The binder covered a stretch of β-strands and the loops beside them on an AA1-like domain-containing protein from Pleosporales. The strands presented many small side chains, while the loops carried proline, leucine, methionine and tryptophan.

Target sequence: MPTPKLLLATLTSLATLATTTALPQPHHLTTRDTSLTLSDITYTSSEVYSTPAHLATYGGYISFNLSNPSISYITPCSARGVHLQDFFYGEITYTCDKPADTTAGVDAAATFTFSRPDNTFTVNQTWDSDGAIEAARGSGKVDLNCETTVWQNPNWTMGQLYSTTDVTCDTATLVIDASSD

The starting design was a 92-residue minibinder: DPFDKDNAEEDDGNPLADVFYLNLGDGGEVYYVVVQKQDDYNPDSDLIIYSVQVARQDEDGDFDIVDKFELALGDVTKEELMDKVLDYLKSQ

Backbone model:
């Protein structure tokens, strides 16, 4: 006899236990699935030759604003990559700026990585929610639309730039599905 | 004097680097030194990494890279950076 009831009454008992579990757990919440939005993603890079030698100075710049529906402030994030051989390969973790909003708690923090070869961000953010520290982590690939401009000095002499290659991309927006795991 | 500070260069307008141009030969050889402050940083250290590339004009008038190295220094002025780079090059 399927007595859904058993239900059932015991389920009623569990409901009363649920009342006891109404105790807040402010010190620990499982992070929920959420969306992190990277807005105004701006990427530029330059390859600059000071001489005809086959080595250049490299520079890349990436920036965006990070928003999280669980918090009211925007977190500015940026990094400059100037490594001799490579920059933005996803191996360096950058720290975002502190939000300008003074209501951000002392535990408000965000970090990111960026891999230019596959245009992938990984973002981690922590924030204070009612006395508990919450966190979210996610990864996503941005669709960058970029142009490359090349200039070479036709009458180069020592003390002048020899050539430049500049990459400039349209601003972009990326929404990352994020979780605590 | 192959690493004469008095031949240290004018800025060539490279926005990515502190650029030192050195005429290090006895009038027949030209060395070019490019220094770039790195953004990689160790949060447990006050040191700043500077990358250095040295190019030399070869017998055909072309430039080849002849040395690449890094220096870890505190926060230094441009003049102090130049002195440290030259000291390193002289010590080889």
């Amino acid at each position: 006899m399927p007595t859904p009831k058993l239900l059932l009454a015991t389920l009623t008992s569990l409901a009363t236990l649920a009342t006891t579990t109404a105790l807040p757990q402010p010190h620990h919440l499982t992070t929920r699935d959420t969306s992190l939005t990277l807005s105004d993603i701006t990427y530029t890079s330059s390859e600059v030759y000071s001489t005809p030698a086959h080595l250049a100075t490299y520079g890349g710049y990436i920036s965006f604003n990070l928003s999280n529906p669980s918090i009211s402030y925007i977190t500015p994030c940026s990094a400059r990559g100037v490594h001799l051989q490579d920059f933005f390969y996803g191996e360096i973790t950058y720290t975002c700026d502190k939000p300008a909003d003074t209501t951000a708690g002392v535990d408000a923090a965000a970090t990111f990585t960026f891999s230019r070869p596959d245009n992938t961000f990984t973002v981690n953010q922590t924030w204070d929610s009612d006395g508990a520290i919450e966190a979210a982590r996610g990864s996503g690939k941005v669709d960058l639309n970029c142009e490359t401009t090349v200039w070479q000095n036709p009458n180069w002499t020592m003390g002048q730039l020899y050539s430049t290659t500049d990459v400039t991309c349209d601003t972009a927006t990326l929404v990352i599905d994020a979780s605590s795991d | 004097d192959p690493f004469d500070k008095d031949n240290a260069e004018e800025d060539d307008g490279n926005p990515l680097a502190d650029v030192f141009y050195l005429n290090l030969g006895d009038g027949g050889e030209v060395y070019y030194v490019v220094v770039q402050k790195q953004d990689d940083y160790n949060p447990d250290s006050d040191l700043i990494i500077y990358s250095v590339q040295v190019a030399r004009q070869d017998e055909d008038g072309d430039f080849d890279i002849v040395d690449k190295f890094e220096l870890a220094l505190g926060d230094v002025t441009k003049e102090e950076l130049m002195d440290k780079v030259l000291d390193y090059l002289k010590s080889q």

Nothing was tested in the lab: all structures and effects on binding were a model's predictions. Each candidate was made from, and compared with, the best design up to that point, called the parent sequence.

The first candidate carried L24K, on the binder's second strand, where Leu24 had no lasting contact with the target. The change was predicted to boost binding and entered the parent sequence. Lys24 made no lasting contact either, so the interface contacts did not explain the gain.

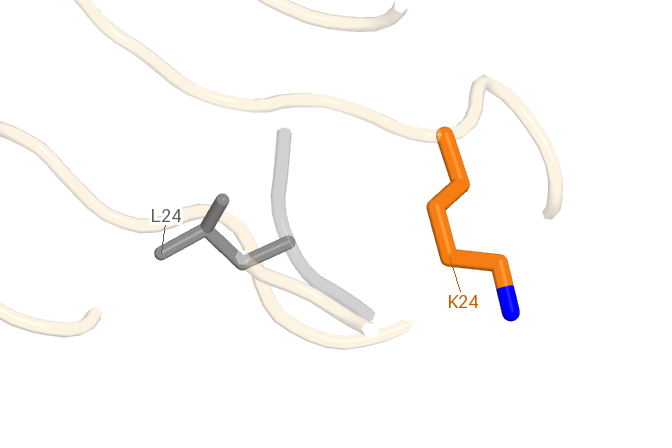
L24K, with the old binder overlaid on the new pose, the old side chain gray and the new one orange; target residues, blue in close-ups, were too distant to draw here. In every panel, a dashed line is a polar contact in that particular model; the text goes by what most predictions agree on, which may be fewer bonds.

The next candidate combined D39P and F63L. Asp39, in a binder loop, had rested against target Arg80, and Phe63, on the fifth strand, against target Thr51, Pro52, Ala53 and Trp156. Predicted affinity was much lower, and the pair was discarded. The binder could no longer be placed reliably on the target. Proline may have strained the loop while removing a charge suited to arginine, and leucine may have covered less of the patch around the tryptophan, but the two effects could not be separated.

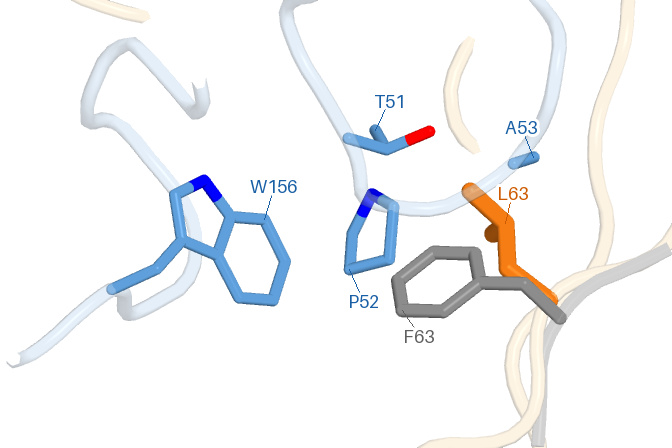
F63L, with the candidate overlaid on the earlier pose, beside target Thr51, Pro52, Ala53 and Trp156.

N14Q and I65G were tried together. The binder's loop residue Asn14 had hydrogen-bonded to target Ser50 and Thr57 and touched Val48 and Leu161, while binder Ile65, on the fifth strand, had leaned on target Leu55. The pair was predicted to be strongly deleterious and was dropped. No dependable binding mode emerged. Glutamine's extra methylene could have pushed the amide past its partners, and glycine both removes a nonpolar contact and tends to destabilize strands; either might have been responsible.

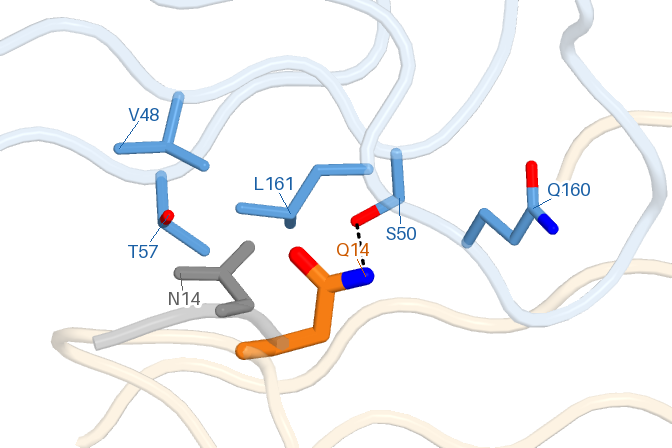
N14Q among target Val48, Ser50, Thr57, Gln160 and Leu161.

Y32N, V34M and Q36Y altered one face of the binder's third strand. Tyr32 had touched target Ser50, Thr51 and Met158, and Val34 had met target Leu55. Gln36 had lain against target Thr57 and Val82 and hydrogen-bonded to the backbone of Tyr58. The changes were predicted to diminish binding sharply, and none was kept. The modelled complex was too uncertain to yield contacts. Losing an aromatic ring at one position while adding bulk at two others probably spoiled the fit of this strand.

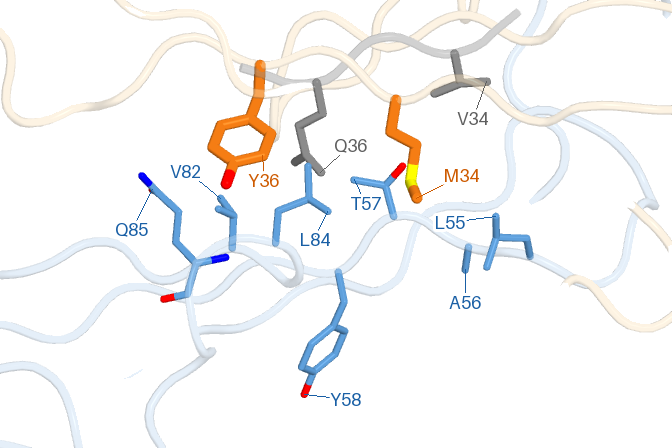
Q36Y and V34M, with target residues including Leu55, Thr57, Tyr58 and Val82.

V54Q replaced a valine on the binder's fourth strand that had no persistent target contact. Predicted affinity was lower, so valine stayed. Gln54 did not engage the target either, and elsewhere binder Tyr21 lost its contact with target Met158. The effect was presumably indirect: β-branched valine suits a strand, and a longer, polar side chain may have unsettled the sheet.

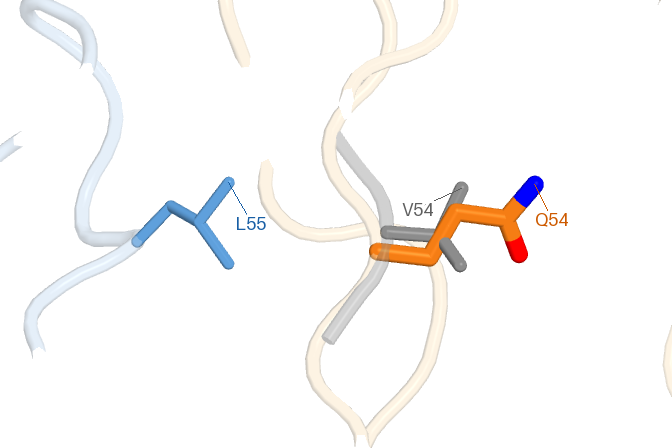
V54Q, shown with target Leu55.

Q53V and Q57R lay on the same binder strand. Gln53 had touched target Leu55 and hydrogen-bonded to the backbone of target Ala56, whereas Gln57 had just brushed target Met158. Predicted affinity was far lower, and both glutamines were retained. The candidate had no trustworthy position on the target. Valine's side chain cannot form that hydrogen bond, and arginine may have been awkward beside methionine, though neither change was isolated.

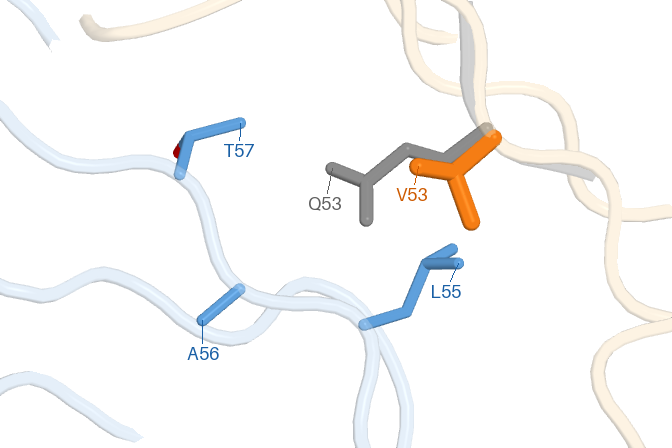
Q53V, with the candidate overlaid on the earlier pose, near target Leu55, Ala56 and Thr57.

D11S and G13V fell in a loop near the binder's N-terminus, where Asp11 had touched target Gly159 and Gly13 had only grazed target Leu161. The pair was predicted to be beneficial and joined L24K in the parent sequence. Ser11 kept the Gly159 contact and added a hydrogen bond to its backbone, while Val13 settled against target Gln160 and Leu161. A closer fit to this target loop apparently outweighed two losses, the bond from binder Asn14 to target Thr57 and the contact of binder Val30 with target Met158.

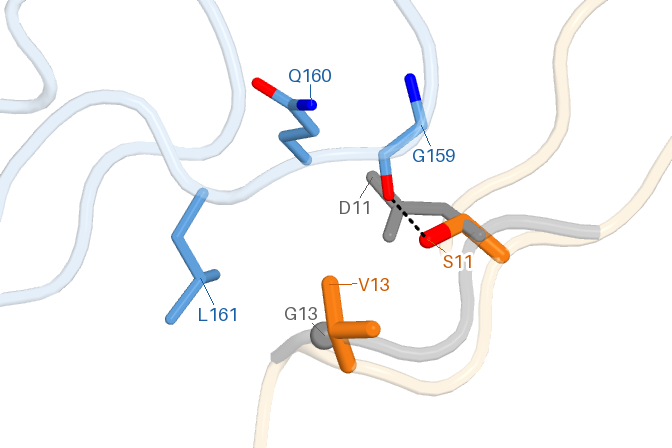
G13V and D11S beside target Gly159, Gln160 and Leu161.

F63D and I65Y were on the binder's fifth strand, where Phe63 had covered target Pro52, Ala53 and Trp156, and Ile65 had met target Leu55. The pair was predicted to diminish binding and was set aside. Asp63 hydrogen-bonded to target Thr51, Tyr65 lay against target His54 instead of Leu55, and binder Tyr32 lost touch with target Trp156. The Asn14 and Val30 contacts lost in the previous step returned, but these gains seemingly could not replace the nonpolar packing.

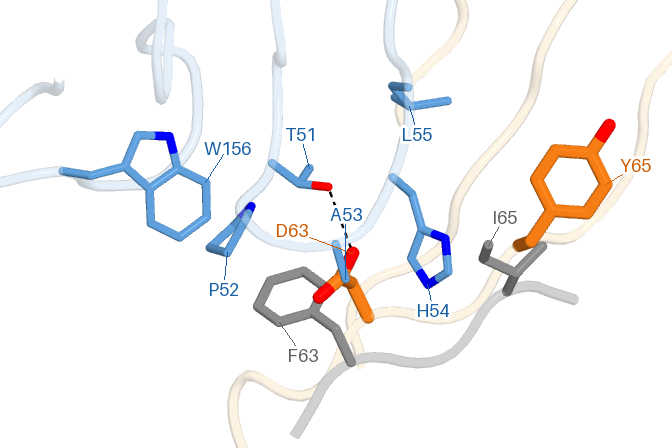
F63D and I65Y with target Thr51 through Leu55 and Trp156.

S11L replaced the binder serine that had hydrogen-bonded to the backbone of target Gly159. It was predicted to be deleterious, and the parent sequence stood. Leu11 still touched Gly159, and binder Asn14 regained its bond to target Thr57. Leucine has no hydroxyl, however, and in this background the lost backbone bond may have cost more than was gained.

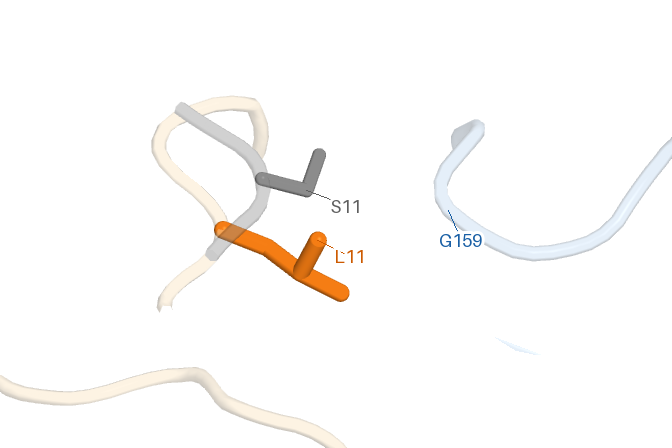
S11L next to target Gly159.

P2I changed a loop proline near the binder's N-terminus that had no sustained target contact. It was predicted to be roughly neutral and was not adopted. Ile2 also stayed off the interface, probably explaining the indifference, although binder Asn14 and Ile65 picked up contacts with target Thr57 and His54, respectively.

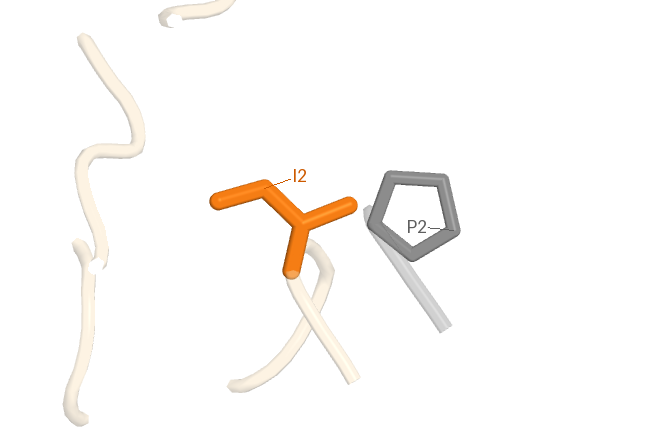
P2I, with no target residue near enough to draw.

Another candidate joined S11L to V19L and F20E, both on the binder's second strand. Ser11 had bonded to target Gly159, Val19 had touched target Ser50, and Phe20 had no regular target partner. The trio was predicted to boost binding and became part of the parent sequence. Leu11 rested on Gly159, while neither Leu19 nor Glu20 held a target contact. Binder Tyr32 now touched and hydrogen-bonded to target Ser50, and binder Asn14 switched its bond from Ser50 to Thr57. Binder Val13 parted from target Gln160, and binder Ala17 from target Thr57. Since S11L alone had been unfavorable, the benefit likely depended on one or both strand changes, perhaps through the rearrangement around Ser50.

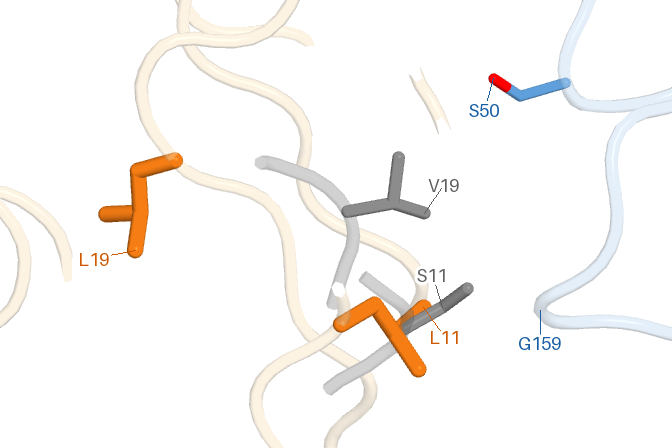
S11L and V19L with target Ser50 and Gly159.

L22Q and V30Y affected the binder's second and third strands. Both old residues had pressed against target Met158, and Leu22 also against Gly159. Predicted affinity was lower, and neither change was carried forward. Gln22 and Tyr30 only skimmed those partners, and binder Tyr32 and Val34 came away from target Leu55. The methionine seemed to prefer aliphatic neighbors to a polar amide paired with a bulky ring.

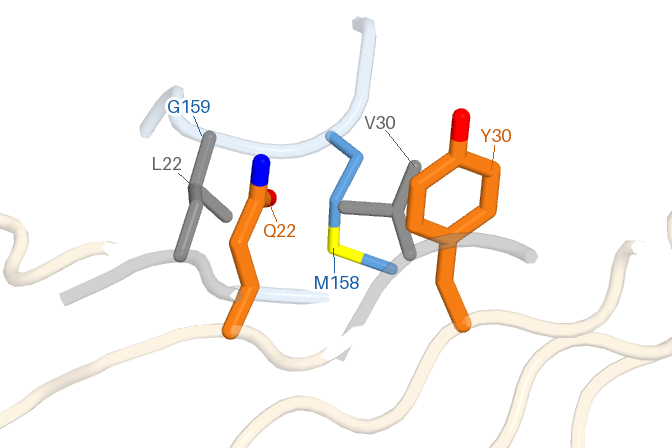
L22Q and V30Y near target Met158 and Gly159.

L16A shortened a binder loop leucine that had spanned target Ser46, Val48, Thr57, Tyr58 and Gly59. The change was predicted to diminish binding and was rejected. Ala16 reached only Thr57. The small residues on these target strands probably left room that leucine could fill and a methyl group could not.

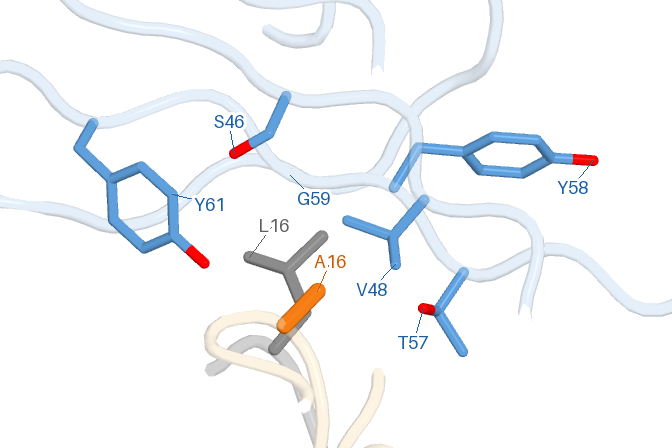
L16A over target residues including Ser46, Val48, Thr57, Tyr58 and Gly59.

V13G, S45D and I65Q came as a set. In the binder, Val13 had touched target Leu161, loop residue Ser45 had no stable target contact, and Ile65 had sat against target Ala53 and Leu55. The set was predicted to be deleterious and was not kept. Gly13 scarcely reached Leu161, Asp45 remained unengaged, and Gln65 retained only Leu55, which binder Tyr32 and Val34 no longer touched. Thinner nonpolar packing was a plausible cause, despite new contacts from binder Glu20 to target Ser50 and binder Lys68 to target Leu84.

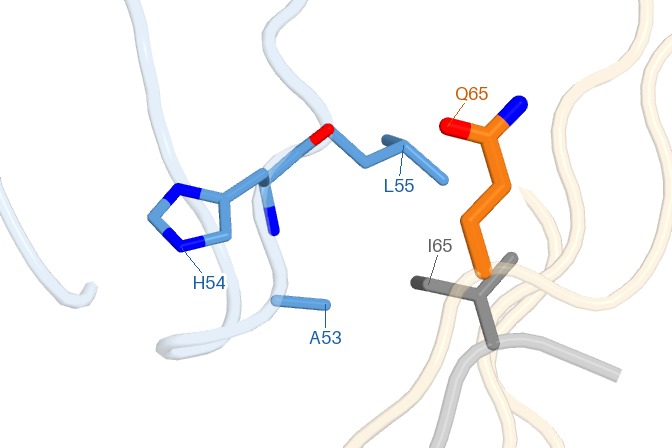
I65Q beside target Ala53, His54 and Leu55.

Q53L exchanged the binder glutamine that had leaned on target Leu55 and bonded to the backbone of Ala56. Predicted affinity was lower, so glutamine remained. Leu53 preserved the Leu55 contact but not the hydrogen bond, suggesting that the amide helped position the strand. Binder Val34 also lost target Leu55, and binder Asp39 lost target Gly81 and Val82.

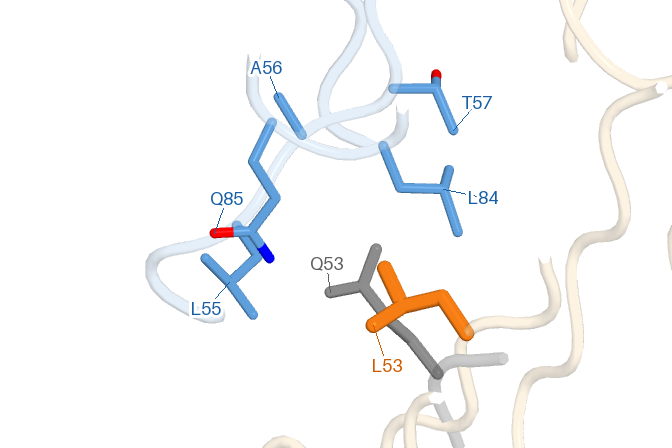
Q53L with target Leu55, Ala56, Thr57, Leu84 and Gln85.

Q53F put an aromatic ring in place of the same glutamine, the partner of target Leu55 and Ala56. It was predicted to diminish binding and was dropped. Phe53 touched target Leu55 and Thr57, but the backbone bond was absent, and binder Tyr32 and Val34 lost Leu55. As with valine and leucine here, a nonpolar side chain apparently could not stand in for the amide.

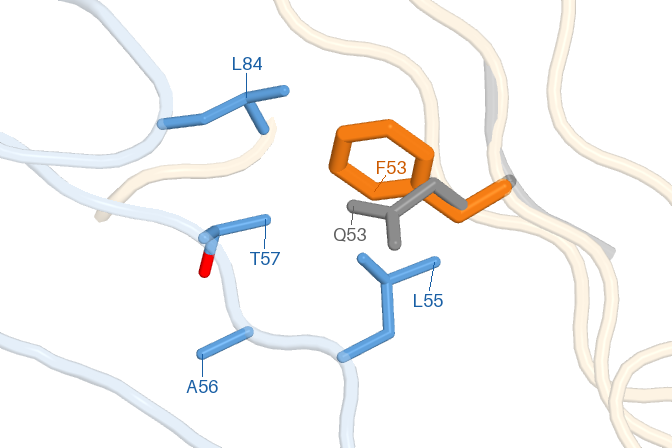
Q53F with target Leu55, Ala56, Thr57 and Leu84.

The best design overall differed from the start by D11L, G13V, V19L, F20E and L24K. Its predicted affinity was much higher, and its interface was modelled with confidence.

Final sequence: DPFDKDNAEELDVNPLADLEYLNKGDGGEVYYVVVQKQDDYNPDSDLIIYSVQVARQDEDGDFDIVDKFELALGDVTKEELMDKVLDYLKSQ

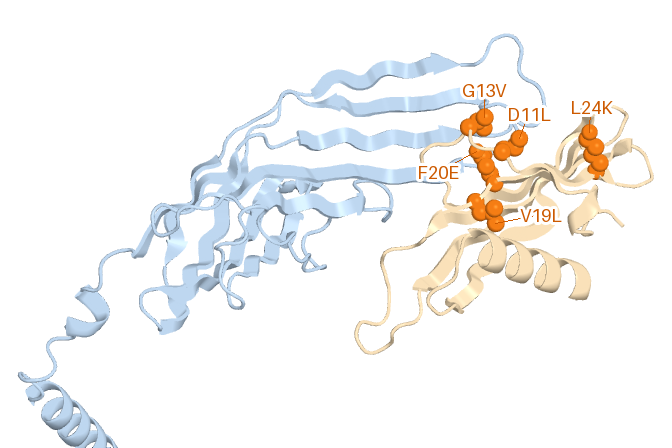
The final complex, with the target pale blue, the binder pale orange and the side chains that differ from the start as orange spheres.

The predictions favored a binder that covered this target's nonpolar patches with closely fitting side chains. In the binder's N-terminal loop, that meant a full-sized leucine at position 16 over the target strands and, less certainly, valine at 13 against target Leu161. On the binder's sheet, it meant aliphatic residues at 22 and 30 for target Met158 and at 34 and 65 for target Leu55, with aromatic rings at 32 and 63, the latter by target Pro52 and Trp156. Most of these preferences were inferred from combined changes.

The favored polar contacts were hydrogen bonds from binder Gln53 and Gln36 to the target backbone at Ala56 and Tyr58, and from binder Asn14 and Tyr32 to target Thr57 and Ser50, with binder Asp39 reaching the backbone of target Val82. The predictions argued against trading the Gln53 amide for a hydrophobic group, shrinking the packing residues or making them polar, and putting glutamine at binder position 54, even though that valine had no lasting contact with the target.